Engineer: The target is a LexA family protein from Pseudomonadota: MPLISWVQAGQWAEISKNFDECDAEDWIPCPAGHSKDTFCLRVRGQSMFNPNGAPSFNEGEIIFVDPDRGADHRSCVIVRLDDEREATFKQLIIEGDKKLLHPLNPSWPEQWIYINGNATIMGTVIGKWVPV

The starting design is a 93-residue minibinder: GEPEYLRLKFFVDSDDGVREISVRRYDPDRREVVFALVYEDGSEEIVPLPVTYDEETNEIEVVVEGLRFVFNARYLNPEGLLYAGAEVDVSRR

Predicted starting complex, target first:
Amino acid sequence: MPLISWVQAGQWAEISKNFDECDAEDWIPCPAGHSKDTFCLRVRGQSMFNPNGAPSFNEGEIIFVDPDRGADHRSCVIVRLDDEREATFKQLIIEGDKKLLHPLNPSWPEQWIYINGNATIMGTVIGKWVPV
Amino acid sequence: GEPEYLRLKFFVDSDDGVREISVRRYDPDRREVVFALVYEDGSEEIVPLPVTYDEETNEIEVVVEGLRFVFNARYLNPEGLLYAGAEVDVSRR
């Protein structure tokens, strides 16, 4: 799996078709059954740090993202808002026909983002490597 | 520096409330893997399980929370860390 930037993650559907080995920061083996287009990101910031439970993500951890895994209620997703180039990292919340993005960090300034055609889900987080 | 051995965590959404699964310890002499199961509220359950060892492939197999894990014993250390170049076969049972 390539370790890529958050900008590359936001464009992954196009970039992965012609991705060169030297375009990645690093290449990390995928430990589980995965799609061909699975990628890694290094967690940046504290929006997905959950002091009250699980899952939780610390800055510097390496997450595995599967673009072909369907996202469900409570999935942790990599998502690009339409007016941004970079992908962001949030939990998907589905209530009836409504979809919202939610940071796992209860202290994060923006707690809820309503999805109504303004976002593209780039993939579902399936696991992580935790540095020792 | 680069980590050579890392802790792998898998994310699940079980009906029992389990959200994360990781290996905590591997004892090859006892043929045992100890899993940590982390629940939504952050509580942790420690689950020691016997493994099946295949001498021809040097692989260990274990099932936890309906998932079948296959590790190469060469790449799993006693602290439950995996060599970063190792593959782990994970499938639903």

Where do they meet?

Analyst: The binder's first strand pairs with the target strand running from Val125 to Pro131. Around it lie the target's Pro31, Phe64, Arg74 and a loop carrying Ala54, Pro55 and Phe57. All the structures and outcomes here are computed predictions about the interface, not measurements.

Engineer: What does Y39M do? The binder's Tyr39, on its third strand, only grazes the target's Ala54.

Analyst: Predicted binding is about the same, so the starting design remains the running best. Methionine is just as peripheral.

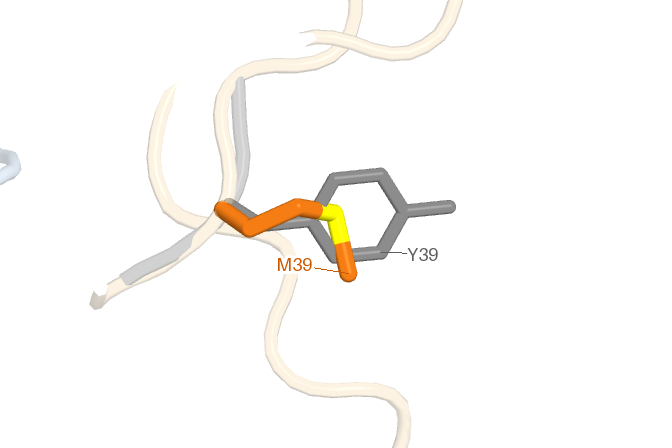
Y39M, with the old side chain gray and the new one orange; target residues would be blue, but none is close enough to draw. In every panel, a dashed line is a polar contact in that particular model; a bond that most other predictions lack is treated as absent in the text.

Engineer: How about R7W? The binder's Arg7, in the first strand, makes a backbone hydrogen bond with the target's Val130.

Analyst: The modelled interaction gets weaker, and the swap is dropped. The variant has no reliable placement on the target. Tryptophan could make the same backbone bond, so that contact doesn't explain the loss.

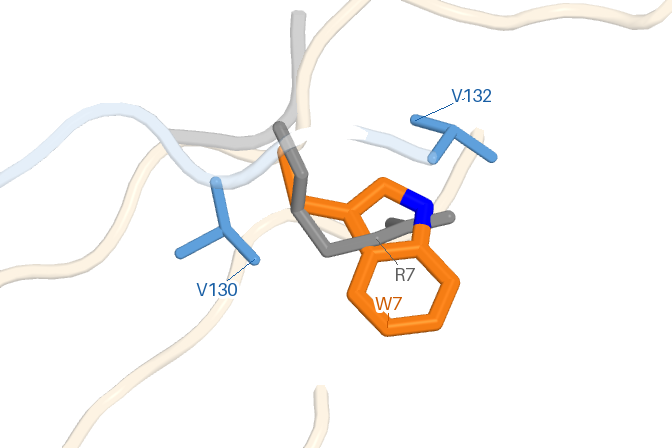
R7W beside the target's Val130 and Val132.

Engineer: And E20G? Glu20, on the binder's second strand, rests against the target's Ala54 and Pro55 and hydrogen-bonds to the Ser56 backbone.

Analyst: This variant is expected to be a weaker binder and is set aside. Its position is uncertain, but glycine removes the side chain and may also loosen the strand.

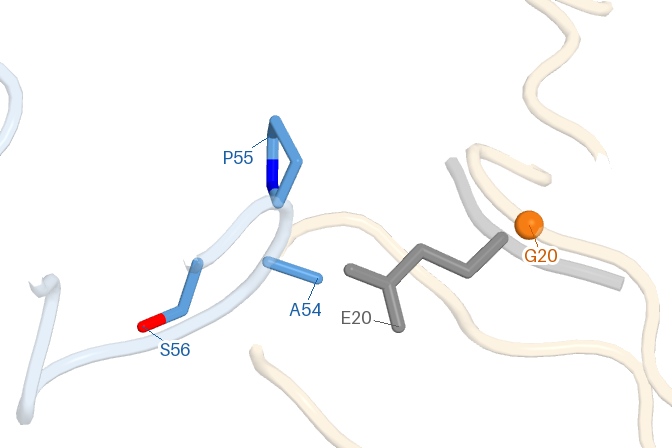
E20G with the target's Ala54, Pro55 and Ser56.

Engineer: What about Y5K, in the loop before the binder's first strand? Tyr5 brushes the target's Val132.

Analyst: The modelled interaction holds level, and the running best stays. Lys5 lies against Val132 and forms a backbone hydrogen bond with it, without evident benefit.

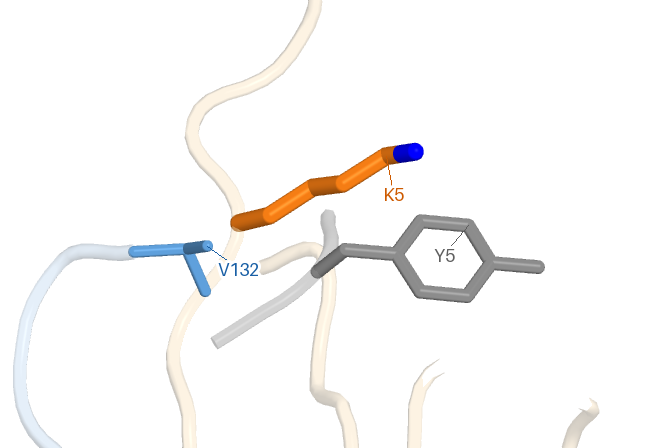
Y5K next to the target's Val132.

Engineer: In the binder's first strand, Phe10 sits against the target's Pro31. What happens with F10N?

Analyst: Predicted binding is weaker, so phenylalanine stays. The variant's fit is uncertain; a small polar amide is probably a poor substitute for an aromatic ring against proline.

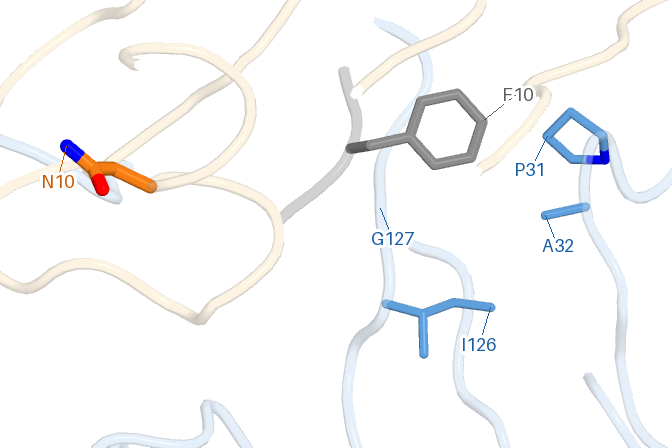
F10N laid onto the earlier design's pose, with the target's Pro31, Ala32, Ile126 and Gly127.

Engineer: And V90Q, on the binder's eighth strand, where Val90 contacts the target's Ala32?

Analyst: Predicted binding hardly changes, and the swap isn't kept. The binder shifts, leaving Gln90 skimming the target's Glu21 and Trp27. The binder's Phe10 gains contact with the target's Cys30, Phe64 and Ile126, while contacts with the target's Pro55, Ala54 and Arg74 are lost. These changes may cancel.

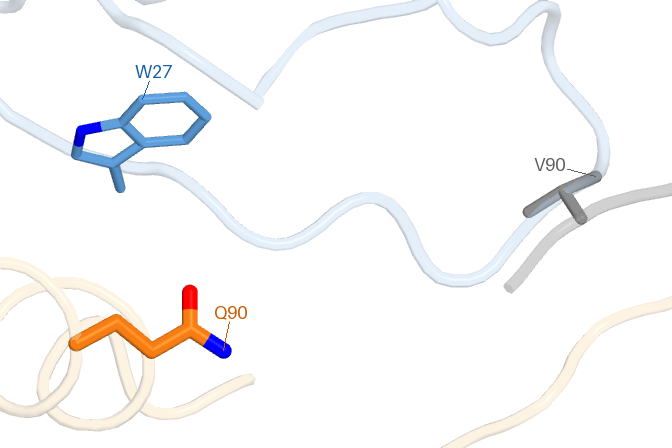
V90Q near the target's Trp27, with the old binder laid onto the new pose.

Engineer: What does R7A do to the binder's Arg7, the backbone partner of the target's Val130?

Analyst: It is expected to give a weaker binder and is discarded. The placement is again unreliable. With both large and small replacements losing ground, arginine's charge or long, water-friendly side chain may matter.

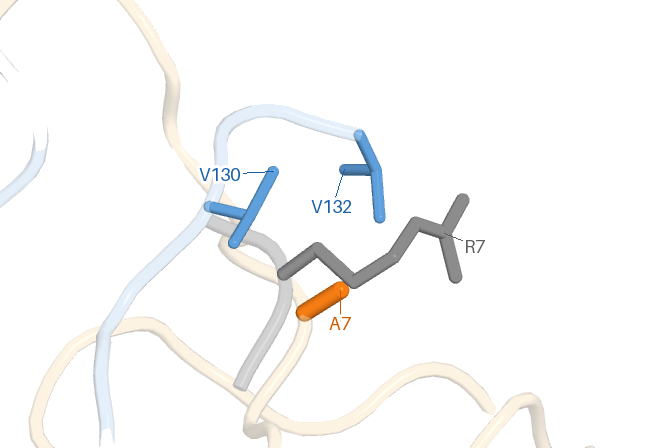
R7A with the target's Val130 and Val132.

Engineer: How does L8K fare? Leu8, in the binder's first strand, nestles among the target's Pro31, Phe64 and Trp129.

Analyst: The modelled interaction gets much weaker, so leucine stays. No dependable arrangement emerges. Burying a charge among those nonpolar rings would likely be costly.

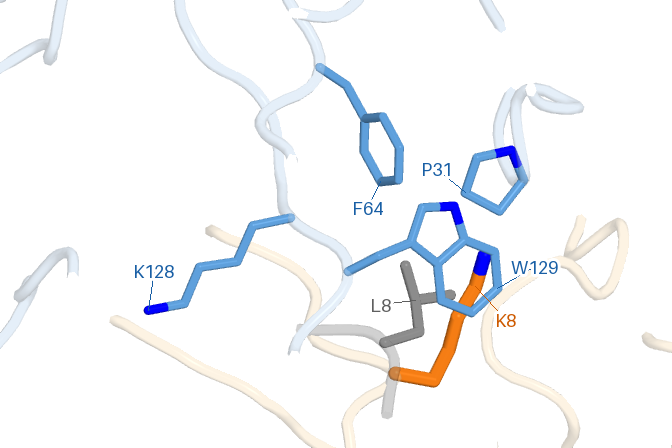
L8K laid onto the earlier design's pose, with the target's Pro31, Phe64, Lys128 and Trp129.

Engineer: On the same binder strand, Leu6 leans on the target's Trp129. What about L6Y?

Analyst: Predicted binding is stronger, and this variant becomes the running best. Tyr6 keeps Trp129 and also reaches the target's Pro131, probably because its broad ring can span both. The gain comes even though the binder's Glu20 loses its contacts with the target's Ala54, Pro55 and Ser56, so those look dispensable.

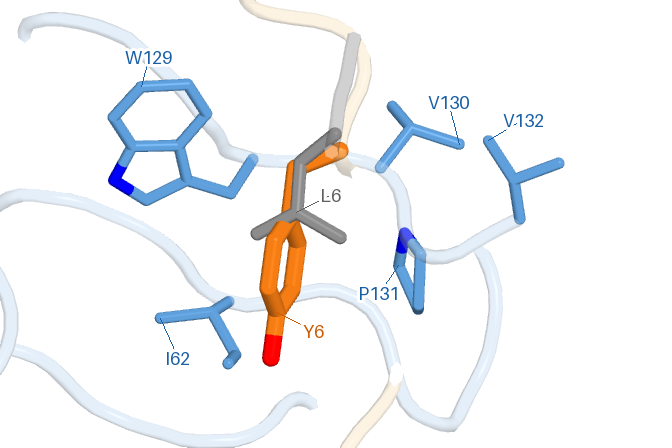
L6Y with the target's Ile62, Trp129, Val130, Pro131 and Val132.

Engineer: With Tyr6 in place, what does D13P do? Asp13, late in the binder's first strand, forms a salt bridge with the target's Arg74.

Analyst: The modelled interaction gets stronger, making this the running best. Pro13 only grazes the target's Arg69, but the binder's Glu40 takes over the bridge to Arg74, and its Phe10 regains contact with the target's Pro31. Close approaches between positive charges also disappear: binder Lys9 with target Lys128, and binder Arg19 with target Arg74. Arg19 leaves the target's Ala54 too. The benefit probably comes from this resettling.

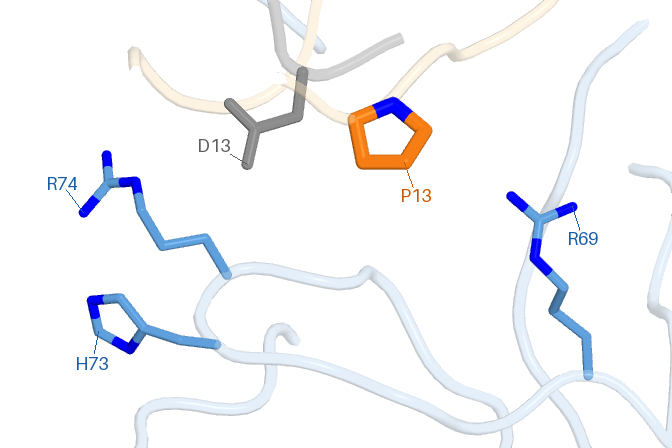
D13P with the target's Arg69, His73 and Arg74.

Engineer: The binder's Arg92, on the eighth strand, sits near the target's like-charged Arg69. What comes of R92V?

Analyst: The variant is expected to be a weaker binder and isn't adopted. Val92 makes no lasting contact, the binder's Arg19 again approaches the target's Arg74, and its Phe10 loses the target's Pro31. Removing one repulsion seems to bring back another.

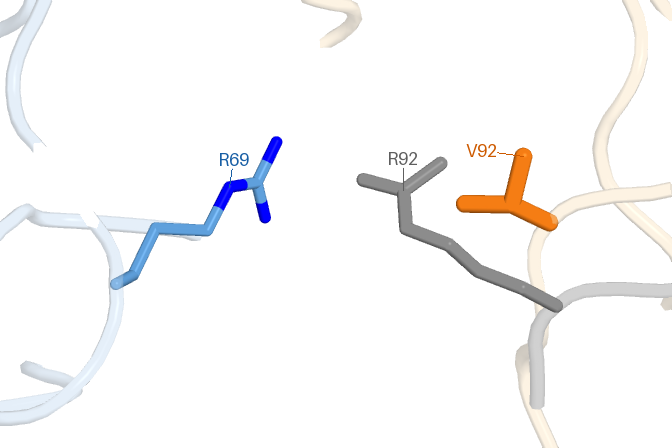
R92V near the target's Arg69.

Engineer: And A86Q? Ala86, in a binder loop, lightly touches the target's Pro29 and Trp129.

Analyst: Predicted binding is weaker, so alanine stays. Gln86 just brushes Trp129; such faint contacts don't explain the decline.

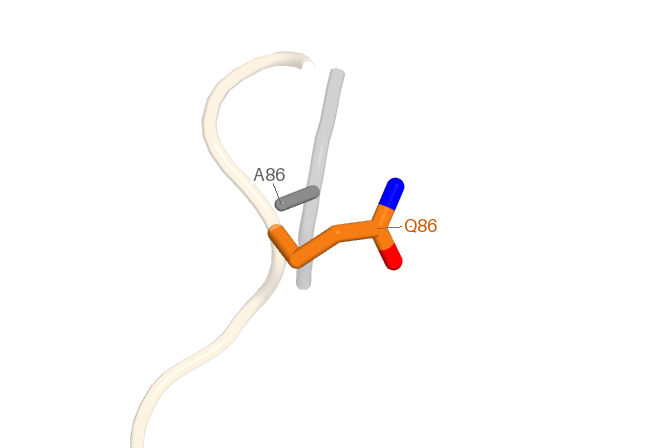
A86Q, with no target residue close enough to draw.

Engineer: What about F11P? Phe11, in the binder's first strand, lies against the target's Pro55, Phe57 and Val125 through Lys128, with a backbone hydrogen bond to Ile126.

Analyst: This is expected to be a far weaker binder, and it is dropped. It can't be placed with confidence. Proline lacks both the aromatic ring and the backbone NH, so it probably disrupts packing and strand pairing together.

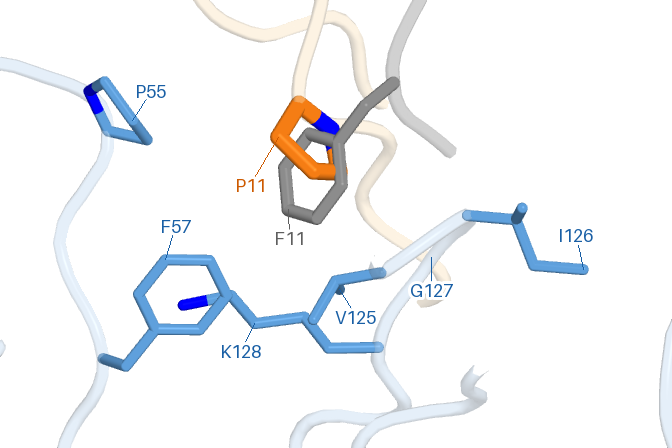
F11P with the target's Pro55, Phe57, Val125, Ile126, Gly127 and Lys128.

Engineer: Leu82, in a binder loop, rests on the target's Trp129. How does L82F do?

Analyst: The modelled interaction gets stronger, and Phe82 joins Tyr6 and Pro13 in the running best. It still meets Trp129, plausibly with a better ring-to-ring fit. The binder's Phe10 also picks up the target's Ile126, and its Glu87 the target's Pro29.

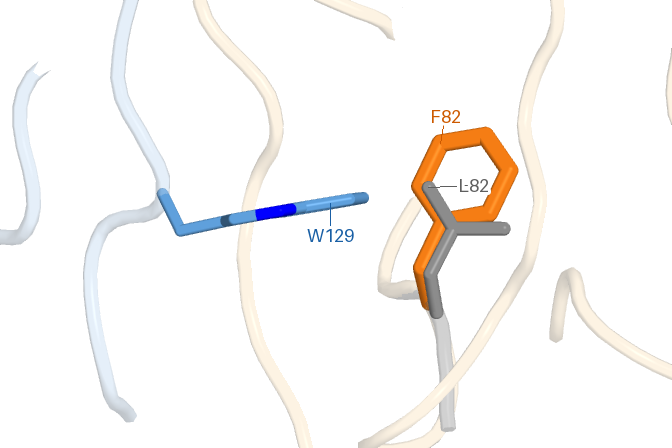
L82F against the target's Trp129.

Engineer: What does Y39V do, where the binder's Tyr39 skims the target's Ala54?

Analyst: Predicted binding is essentially unchanged, and so is the running best. Valine, like methionine, remains marginal, suggesting a tolerant position.

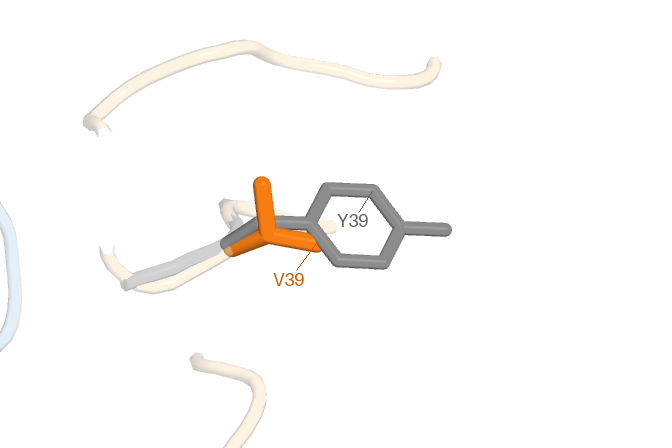
Y39V, with no target residue near enough to draw.

Engineer: And R7L, where the binder's Arg7 pairs through its backbone with the target's Val130?

Analyst: The modelled interaction gets weaker, so arginine stays. Leu7 keeps that bond, but the binder's Phe10 loses the target's Phe64, its Phe11 loses Pro55, and its Glu40 loses a backbone bond to Ala54. Every replacement tried is uncharged, so arginine's charge or polarity may help seat the strand, though no contact shows how.

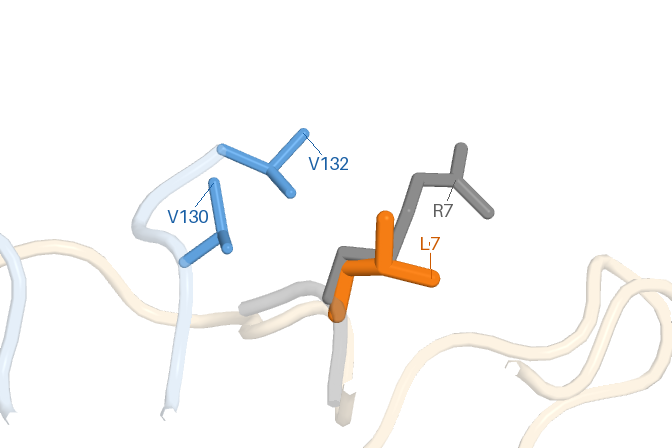
R7L beside the target's Val130 and Val132.

Engineer: Which design comes out best overall?

Analyst: The one carrying L6Y, D13P and L82F. Its interface is modelled with confidence, and it is expected to be a much stronger binder than the start. Its sequence is: GEPEYYRLKFFVPSDDGVREISVRRYDPDRREVVFALVYEDGSEEIVPLPVTYDEETNEIEVVVEGLRFVFNARYLNPEGLFYAGAEVDVSRR

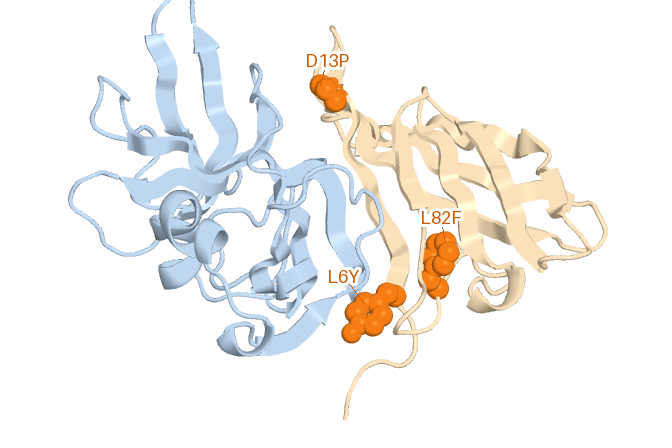
The final complex, with the target pale blue, the binder pale orange and the side chains that differ from the start as orange spheres.

Engineer: What does this target want from a binder?

Analyst: The predictions favor a strand whose backbone pairs with the target's Ile126, Lys128 and Val130, here through binder positions 11, 9 and 7. They favor nonpolar side chains along it: Leu8 among the target's Pro31, Phe64 and Trp129, Phe10 by Pro31, and Phe11 against Pro55 and Phe57. Around the target's Trp129, aromatic rings at binder positions 6 and 82 do better than leucine. Proline suits position 13, with the binder's Glu40 bridging to the target's Arg74.

They disfavor a charge at binder position 8, a small polar residue at 10, proline at 11, glycine at 20 and glutamine at 86. Arg7 and Arg92 are better retained, although their contacts alone wouldn't suggest it, while positions 5, 39 and 90 tolerate the swaps tried.